A binder for this site on the TusA family sulfurtransferase of an Actinomycetota bacterium faced a mixed chemical problem: nonpolar side chains lay among charged and polar groups, beside a loop with available backbone. Covering such a surface displaces water, and any polar group buried along the way needs a new partner. All structures and binding outcomes here were computed, not measured.

Target sequence: MSQSSEAEEVVIDARGLVCPHPVIALAQAANRAEPGSRLVLLADDPVATTDVPAWCRMREAQLLEVDRRPDHWRFVVSTTRPEGR

Starting minibinder: GKKEKLKRFAKILEKYARKILGGEENKDLKKLLISIGKSLVSRATSEKDFYKTIKEYKIELYILFGNSGDDAKEKAELAIKIIREAFEELLKEQ

Folding the sequences together gives this model.
Amino acid sequence: MSQSSEAEEVVIDARGLVCPHPVIALAQAANRAEPGSRLVLLADDPVATTDVPAWCRMREAQLLEVDRRPDHWRFVVSTTRPEGR
Amino acid sequence: GKKEKLKRFAKILEKYARKILGGEENKDLKKLLISIGKSLVSRATSEKDFYKTIKEYKIELYILFGNSGDDAKEKAELAIKIIREAFEELLKEQ
């Protein structure tokens, strides 16, 4: 019997969206993801560089990477696992 | 102009956020609230449009603060209250 592995990385393409929609899309993905999942948000609204870090701190998610690309930002976020991992 | 109104709104919004949410323990909630409120005002084309827009964002705010069963609803309702009151004060200054 074969088992499918779950994707450890979820990409959320929020380019073209303006505040607060990129961080809302990130929050929606975080709510659906397995605890500890790796979420990658792509956003071109510069307000995301303020919204995403604040949301991560408030939600107690880890902001692992913030990468500036030529025409967008890429945020890598890990959600916090429940106690007991 | 609209740029000056946005700056004034941000100051009013910060005042209400500090008064209602307090200090350091809610600093990230205040940052998000200020960012969201400024975006809503900057996109509004009229007073009626602003009230419609803030009503529509209620669900999005619940999503933004959502985890299972904690303070998310209360935080979203408080954020809406603060944005609305700041906007109403801005209108009284006109």

The 94-residue binder met the target with helices 2 and 3. Each design introduced substitutions into the best design so far.

## Design 1: L64F

Binder L64, in helix 3, lay against target V23, I24 and W55. Computationally, the binder carrying L64F bound far less favorably than the starting design. No reliable binding arrangement emerged, perhaps because a rigid aromatic ring did not fit where leucine had.

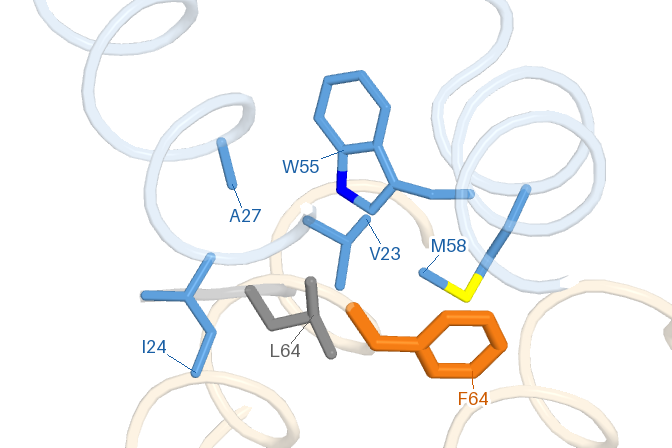
L64F is overlaid on the earlier design's pose near target V23, I24 and W55, with the old side chain gray, the new one orange and target residues blue. Here and below, any dashes link polar atoms that lie close in one sampled model; the discussion ignores those that don't recur across predictions.

## Design 2: G23S and K31Q

Binder G23, in a loop, had no lasting target contact, while K31 in helix 2 sat near target R57. With G23S and K31Q, the binder was predicted to bind more avidly, and both were kept. Q31 hydrogen-bonded to the backbone of target T50 and rested against A54. Trading repulsion between positive charges for a hydrogen bond plausibly helped, though neither substitution was tried alone.

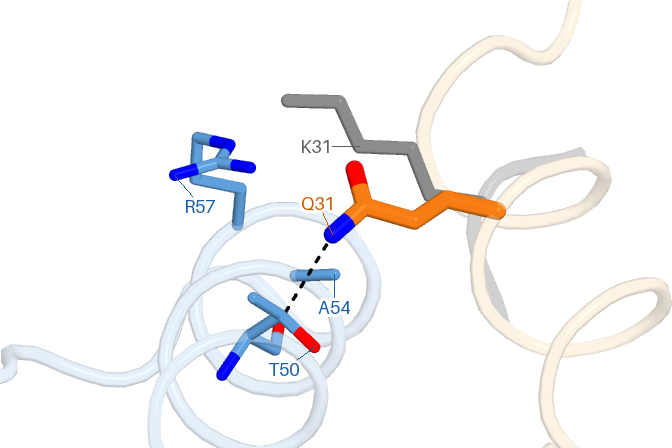
K31Q is shown with target T50, A54 and R57.

## Design 3: R43E

Binder R43, in helix 2, leaned on target V18. If tested, R43E would be expected to fall behind the best design so far. Glutamate only grazed target V18, C19 and H21, suggesting that it was too short to engage this edge of the site.

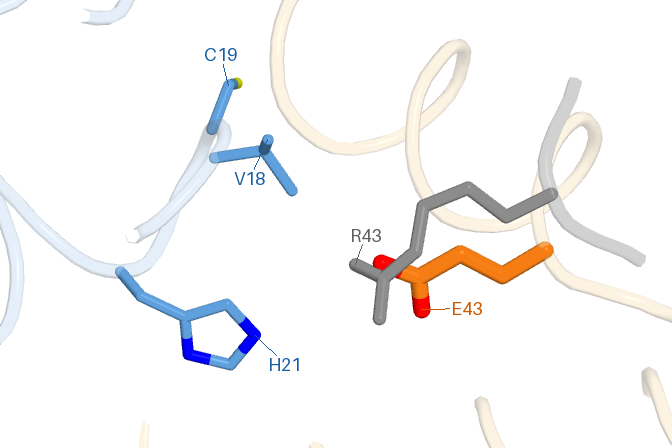
R43E is shown with target V18, C19 and H21.

## Design 4: L32Y and N67Q

Binder L32, in helix 2, nestled among target D51, A54, W55 and M58, while the binder's loop residue N67 brushed target R59. With L32Y and N67Q, modelled engagement was severely impaired. The binder could not be placed reliably. Tyrosine may have overfilled the leucine's space, although N67Q could have contributed.

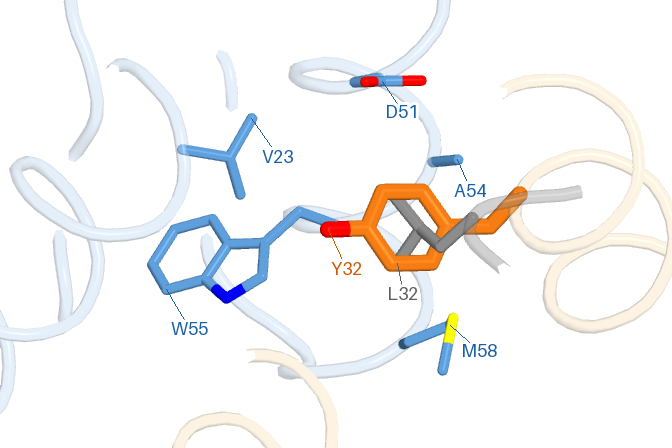
L32Y is shown among target D51, A54, W55 and M58.

## Design 5: I63T

Binder I63, in helix 3, touched target A27 and Q28. Computationally, the I63T binder bound comparably to the best design so far, and the substitution was not kept. Threonine retained both contacts, and its backbone hydrogen-bonded to target R59. Like isoleucine, it branches at the beta carbon, which may have preserved the fit.

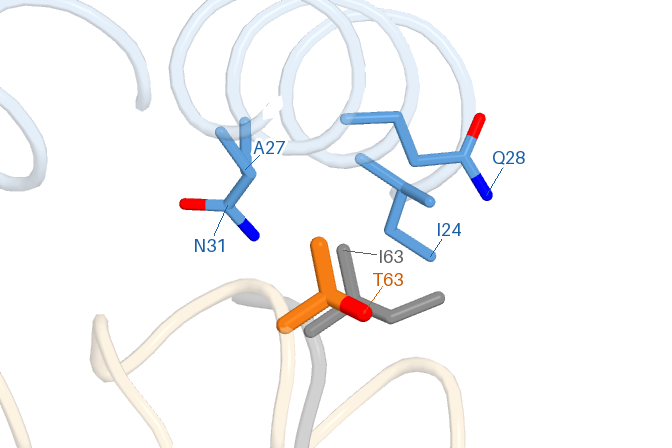
I63T is shown with target A27, Q28 and N31.

## Design 6: I63L

I63L replaced the same isoleucine, beside target A27 and Q28, with its isomer. The binder was predicted to bind less avidly. Leucine still touched target Q28 and made a backbone hydrogen bond to target N31, but lost A27. Together with I63T, this suggested that branching mattered more here than hydrophobicity.

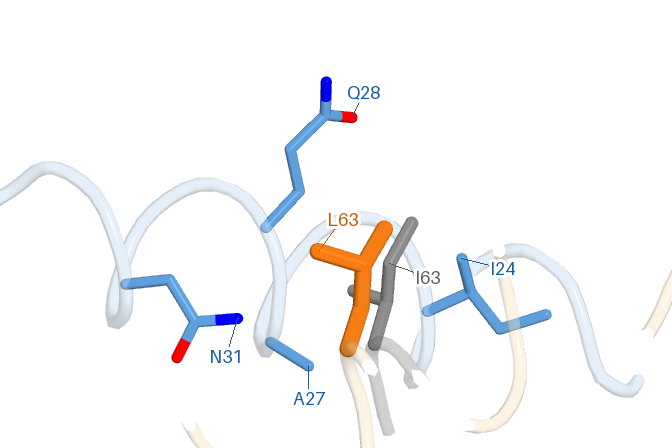
I63L is shown with target A27, Q28 and N31.

## Design 7: E60Y

Binder E60, in helix 3, rested on target I24. In a test, E60Y would be expected to outperform the best design so far, and it was carried forward. Tyrosine reached both target H21 and I24, although binder L64 lost its packing against target W55. A broad neutral ring probably covered this surface better than a carboxylate, which is costly to remove from water.

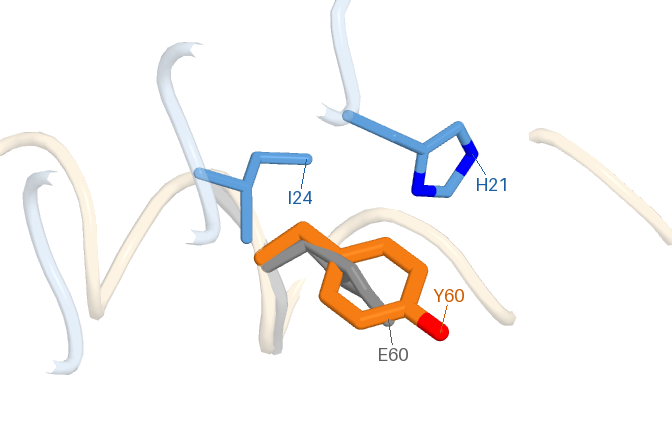
E60Y is shown with target H21 and I24.

## Design 8: I63V and L64Q

Binder I63 touched target A27 and Q28, and binder L64 touched target V23 and I24; both also made backbone hydrogen bonds. With I63V and L64Q, predicted engagement was greatly impaired. No dependable complex emerged. Placing a polar amide against nonpolar residues was a likely cause, though the effect of valine could not be separated.

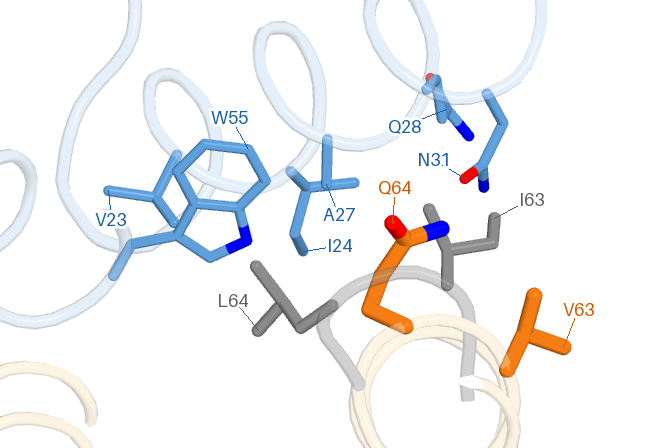
L64Q and I63V are shown with target V23, I24, A27, Q28 and W55.

## Design 9: Q31N and L64E

Binder Q31 hydrogen-bonded to the backbone of target T50, while binder L64 covered target V23 and I24. Computationally, the binder carrying Q31N and L64E bound far less favorably than the best design so far. Its placement was again uncertain. Burying a charge at position 64 would be costly, and the shorter asparagine might also have missed its partner.

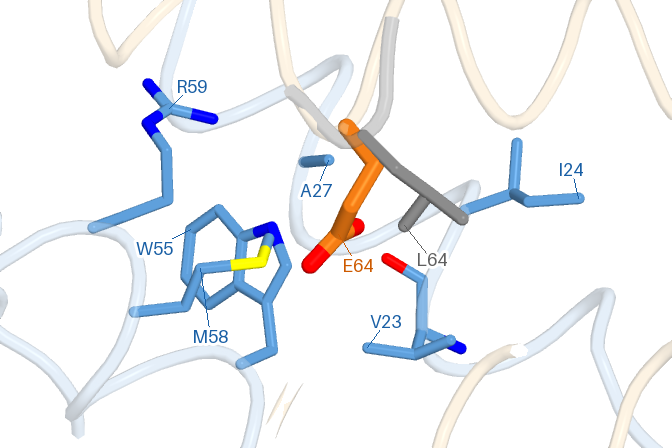
L64E is overlaid on the earlier design's pose near target V23, I24 and W55.

## Design 10: Q31K and Y60I

Binder Q31 bonded to the backbone of target T50, and binder Y60 covered target H21 and I24. With Q31K and Y60I, the binder was predicted to bind much less avidly. Lysine lost the hydrogen bond and approached target R57, while isoleucine touched only target I24. Both changes plausibly hurt, despite a new hydrogen bond from binder R43 to target H21.

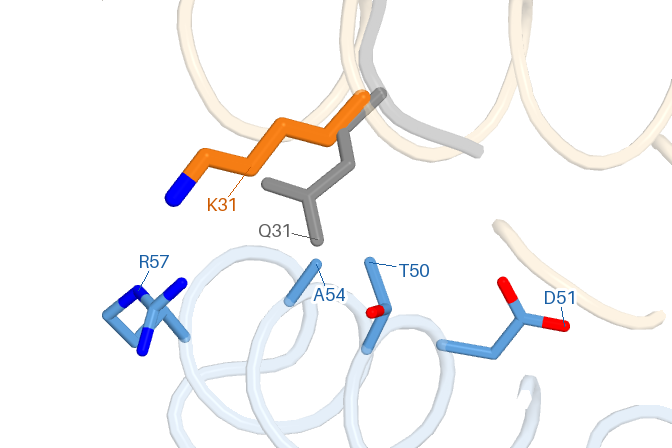
Q31K is shown with target T50, A54 and R57.

## Design 11: R43K and L64W

At this stage binder R43 hydrogen-bonded to the backbone of target C19, and binder L64 lay on target V23 and I24. If tested, R43K with L64W would be expected to trail the best design so far by a wide margin. Lysine merely skimmed target H21, tryptophan exchanged packing against target I24 for W55, and binder Y57 lost its hydrogen bond to target H21. The bulky ring may have shifted the interface, compounding the loss of arginine.

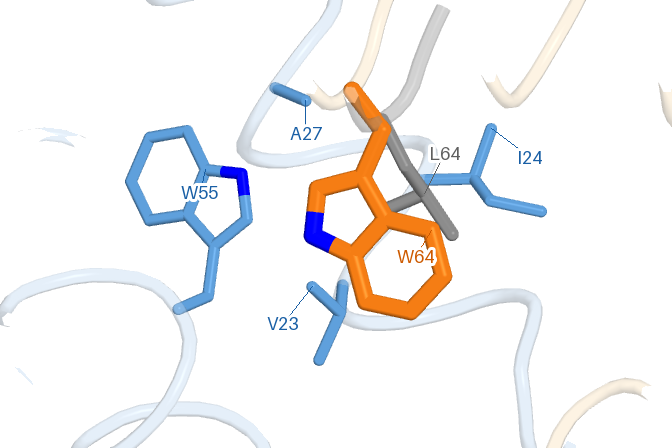
L64W is shown with target V23, I24, A27 and W55.

## Design 12: L32I and Y57T

Binder L32 contacted target D51, A54, W55 and M58; binder Y57, in helix 3, lay against target P20 and hydrogen-bonded to H21. With L32I and Y57T, modelled engagement was sharply impaired. Isoleucine lost target D51, and threonine made no lasting contact. Removing tyrosine's reach probably mattered, but the pairing left its share unknown.

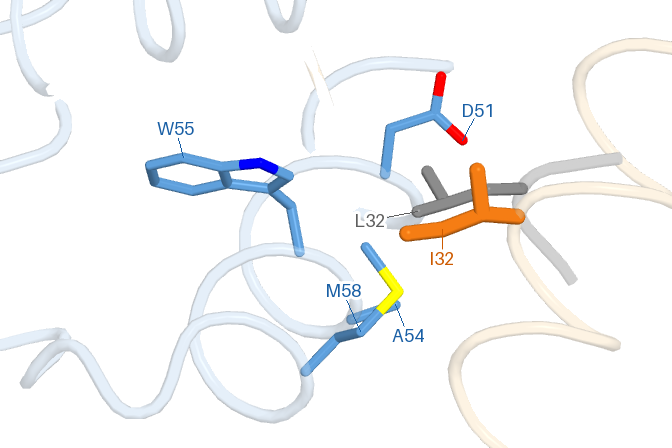
L32I is shown with target D51, A54, W55 and M58.

## Design 13: Q31K and Y60E

Q31K and Y60E restored two starting residues, replacing the glutamine bonded to target T50 and the tyrosine over target H21 and I24. Computationally, this binder bound less favorably than the best design so far. Lysine again neared target R57, and glutamate touched only target I24. The setback was smaller than in design 10, which shared Q31K, so hydrophobicity alone apparently did not explain tyrosine's advantage.

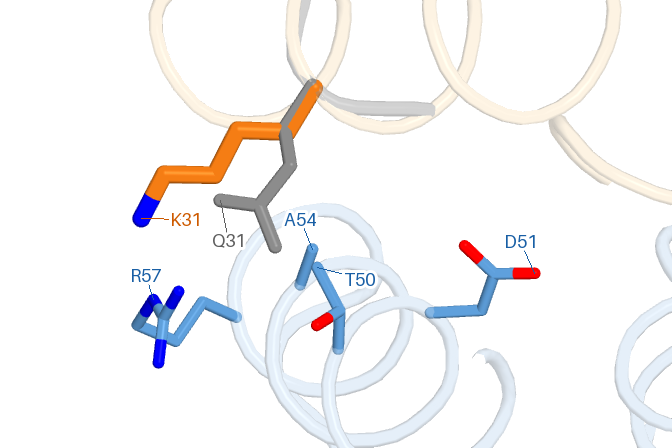
Q31K is shown beside target T50, D51, A54 and R57.

## Design 14: L29I and S35E

In binder helix 2, L29 touched target M58 and S35 hydrogen-bonded to target D51. With L29I and S35E, the binder was predicted to bind far less avidly. Isoleucine kept its contact, but glutamate lost serine's bond and lay against target T50. Binder Q31, Y57 and I63 also lost hydrogen bonds. A larger, negative side chain near target D51 was the likelier culprit, though it was not tried alone.

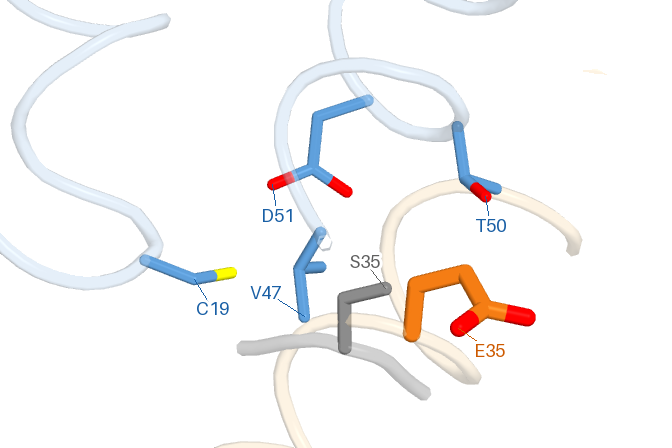
S35E is shown with target C19, V47, T50 and D51.

## Design 15: L33I and E47V

Neither binder L33, in helix 2, nor binder E47, in helix 3, touched the target consistently. In a test, L33I with E47V would be expected to surpass the best design so far, and both were kept. Neither new residue made lasting contact, but binder R43, Y57 and L64 gained packing against target V18, H21 and W55, respectively. The helices may have settled differently; direct contacts did not explain the gain.

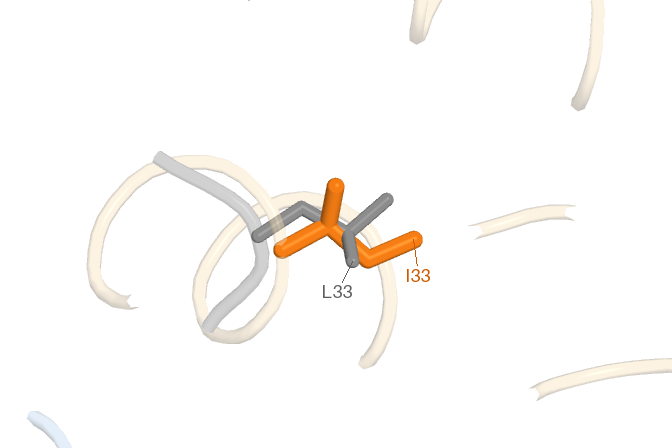
L33I is shown, with no target residue near enough to draw.

## Design 16: S39G and L61I

Binder S39, in helix 2, touched target C19 and hydrogen-bonded to its backbone; binder L61, in helix 3, had no persistent target contact. With S39G and L61I, predicted engagement was impaired. Glycine scarcely reached target C19, and isoleucine remained out of contact. Losing the hydroxyl and adding a flexible glycine to a helix could both have hurt, though L61I was not ruled out.

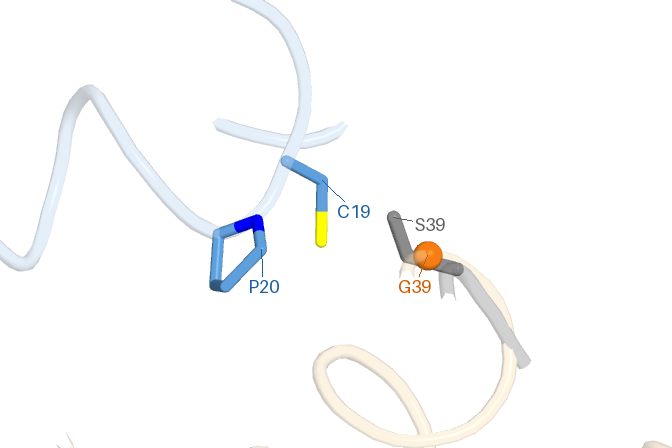
S39G is shown with target C19 and P20.

## What the target wanted

Design 15 was the best overall, carrying G23S, K31Q, L33I, E47V and E60Y. It was predicted to bind far better than the start, with a confidently modelled interface.

Final sequence: GKKEKLKRFAKILEKYARKILGSEENKDLKQLIISIGKSLVSRATSVKDFYKTIKEYKIYLYILFGNSGDDAKEKAELAIKIIREAFEELLKEQ

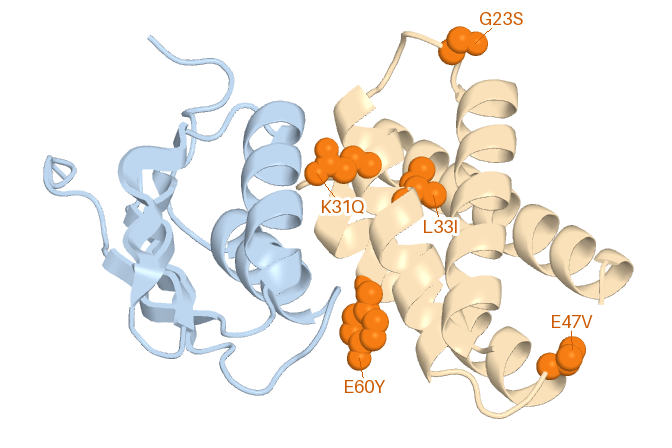
The final complex is shown with the target pale blue, the binder pale orange and side chains that differ from the start as orange spheres.

The predictions favored leucines at binder positions 32 and 64, over the nonpolar patch of target V23, I24, W55 and M58. Around them, they favored tyrosines at 57 and 60 near target H21, small hydrogen-bonding serines at 35 and 39, neutral glutamine at 31, long arginine at 43, and beta-branched isoleucine or threonine at 63.

They disfavored designs with aromatic bulk at binder positions 32 or 64, polar side chains at 64, positive charge near target R57, or negative charge near target D51. Many of these preferences rested on paired substitutions; the most direct evidence came from binder positions 43, 60, 63 and 64.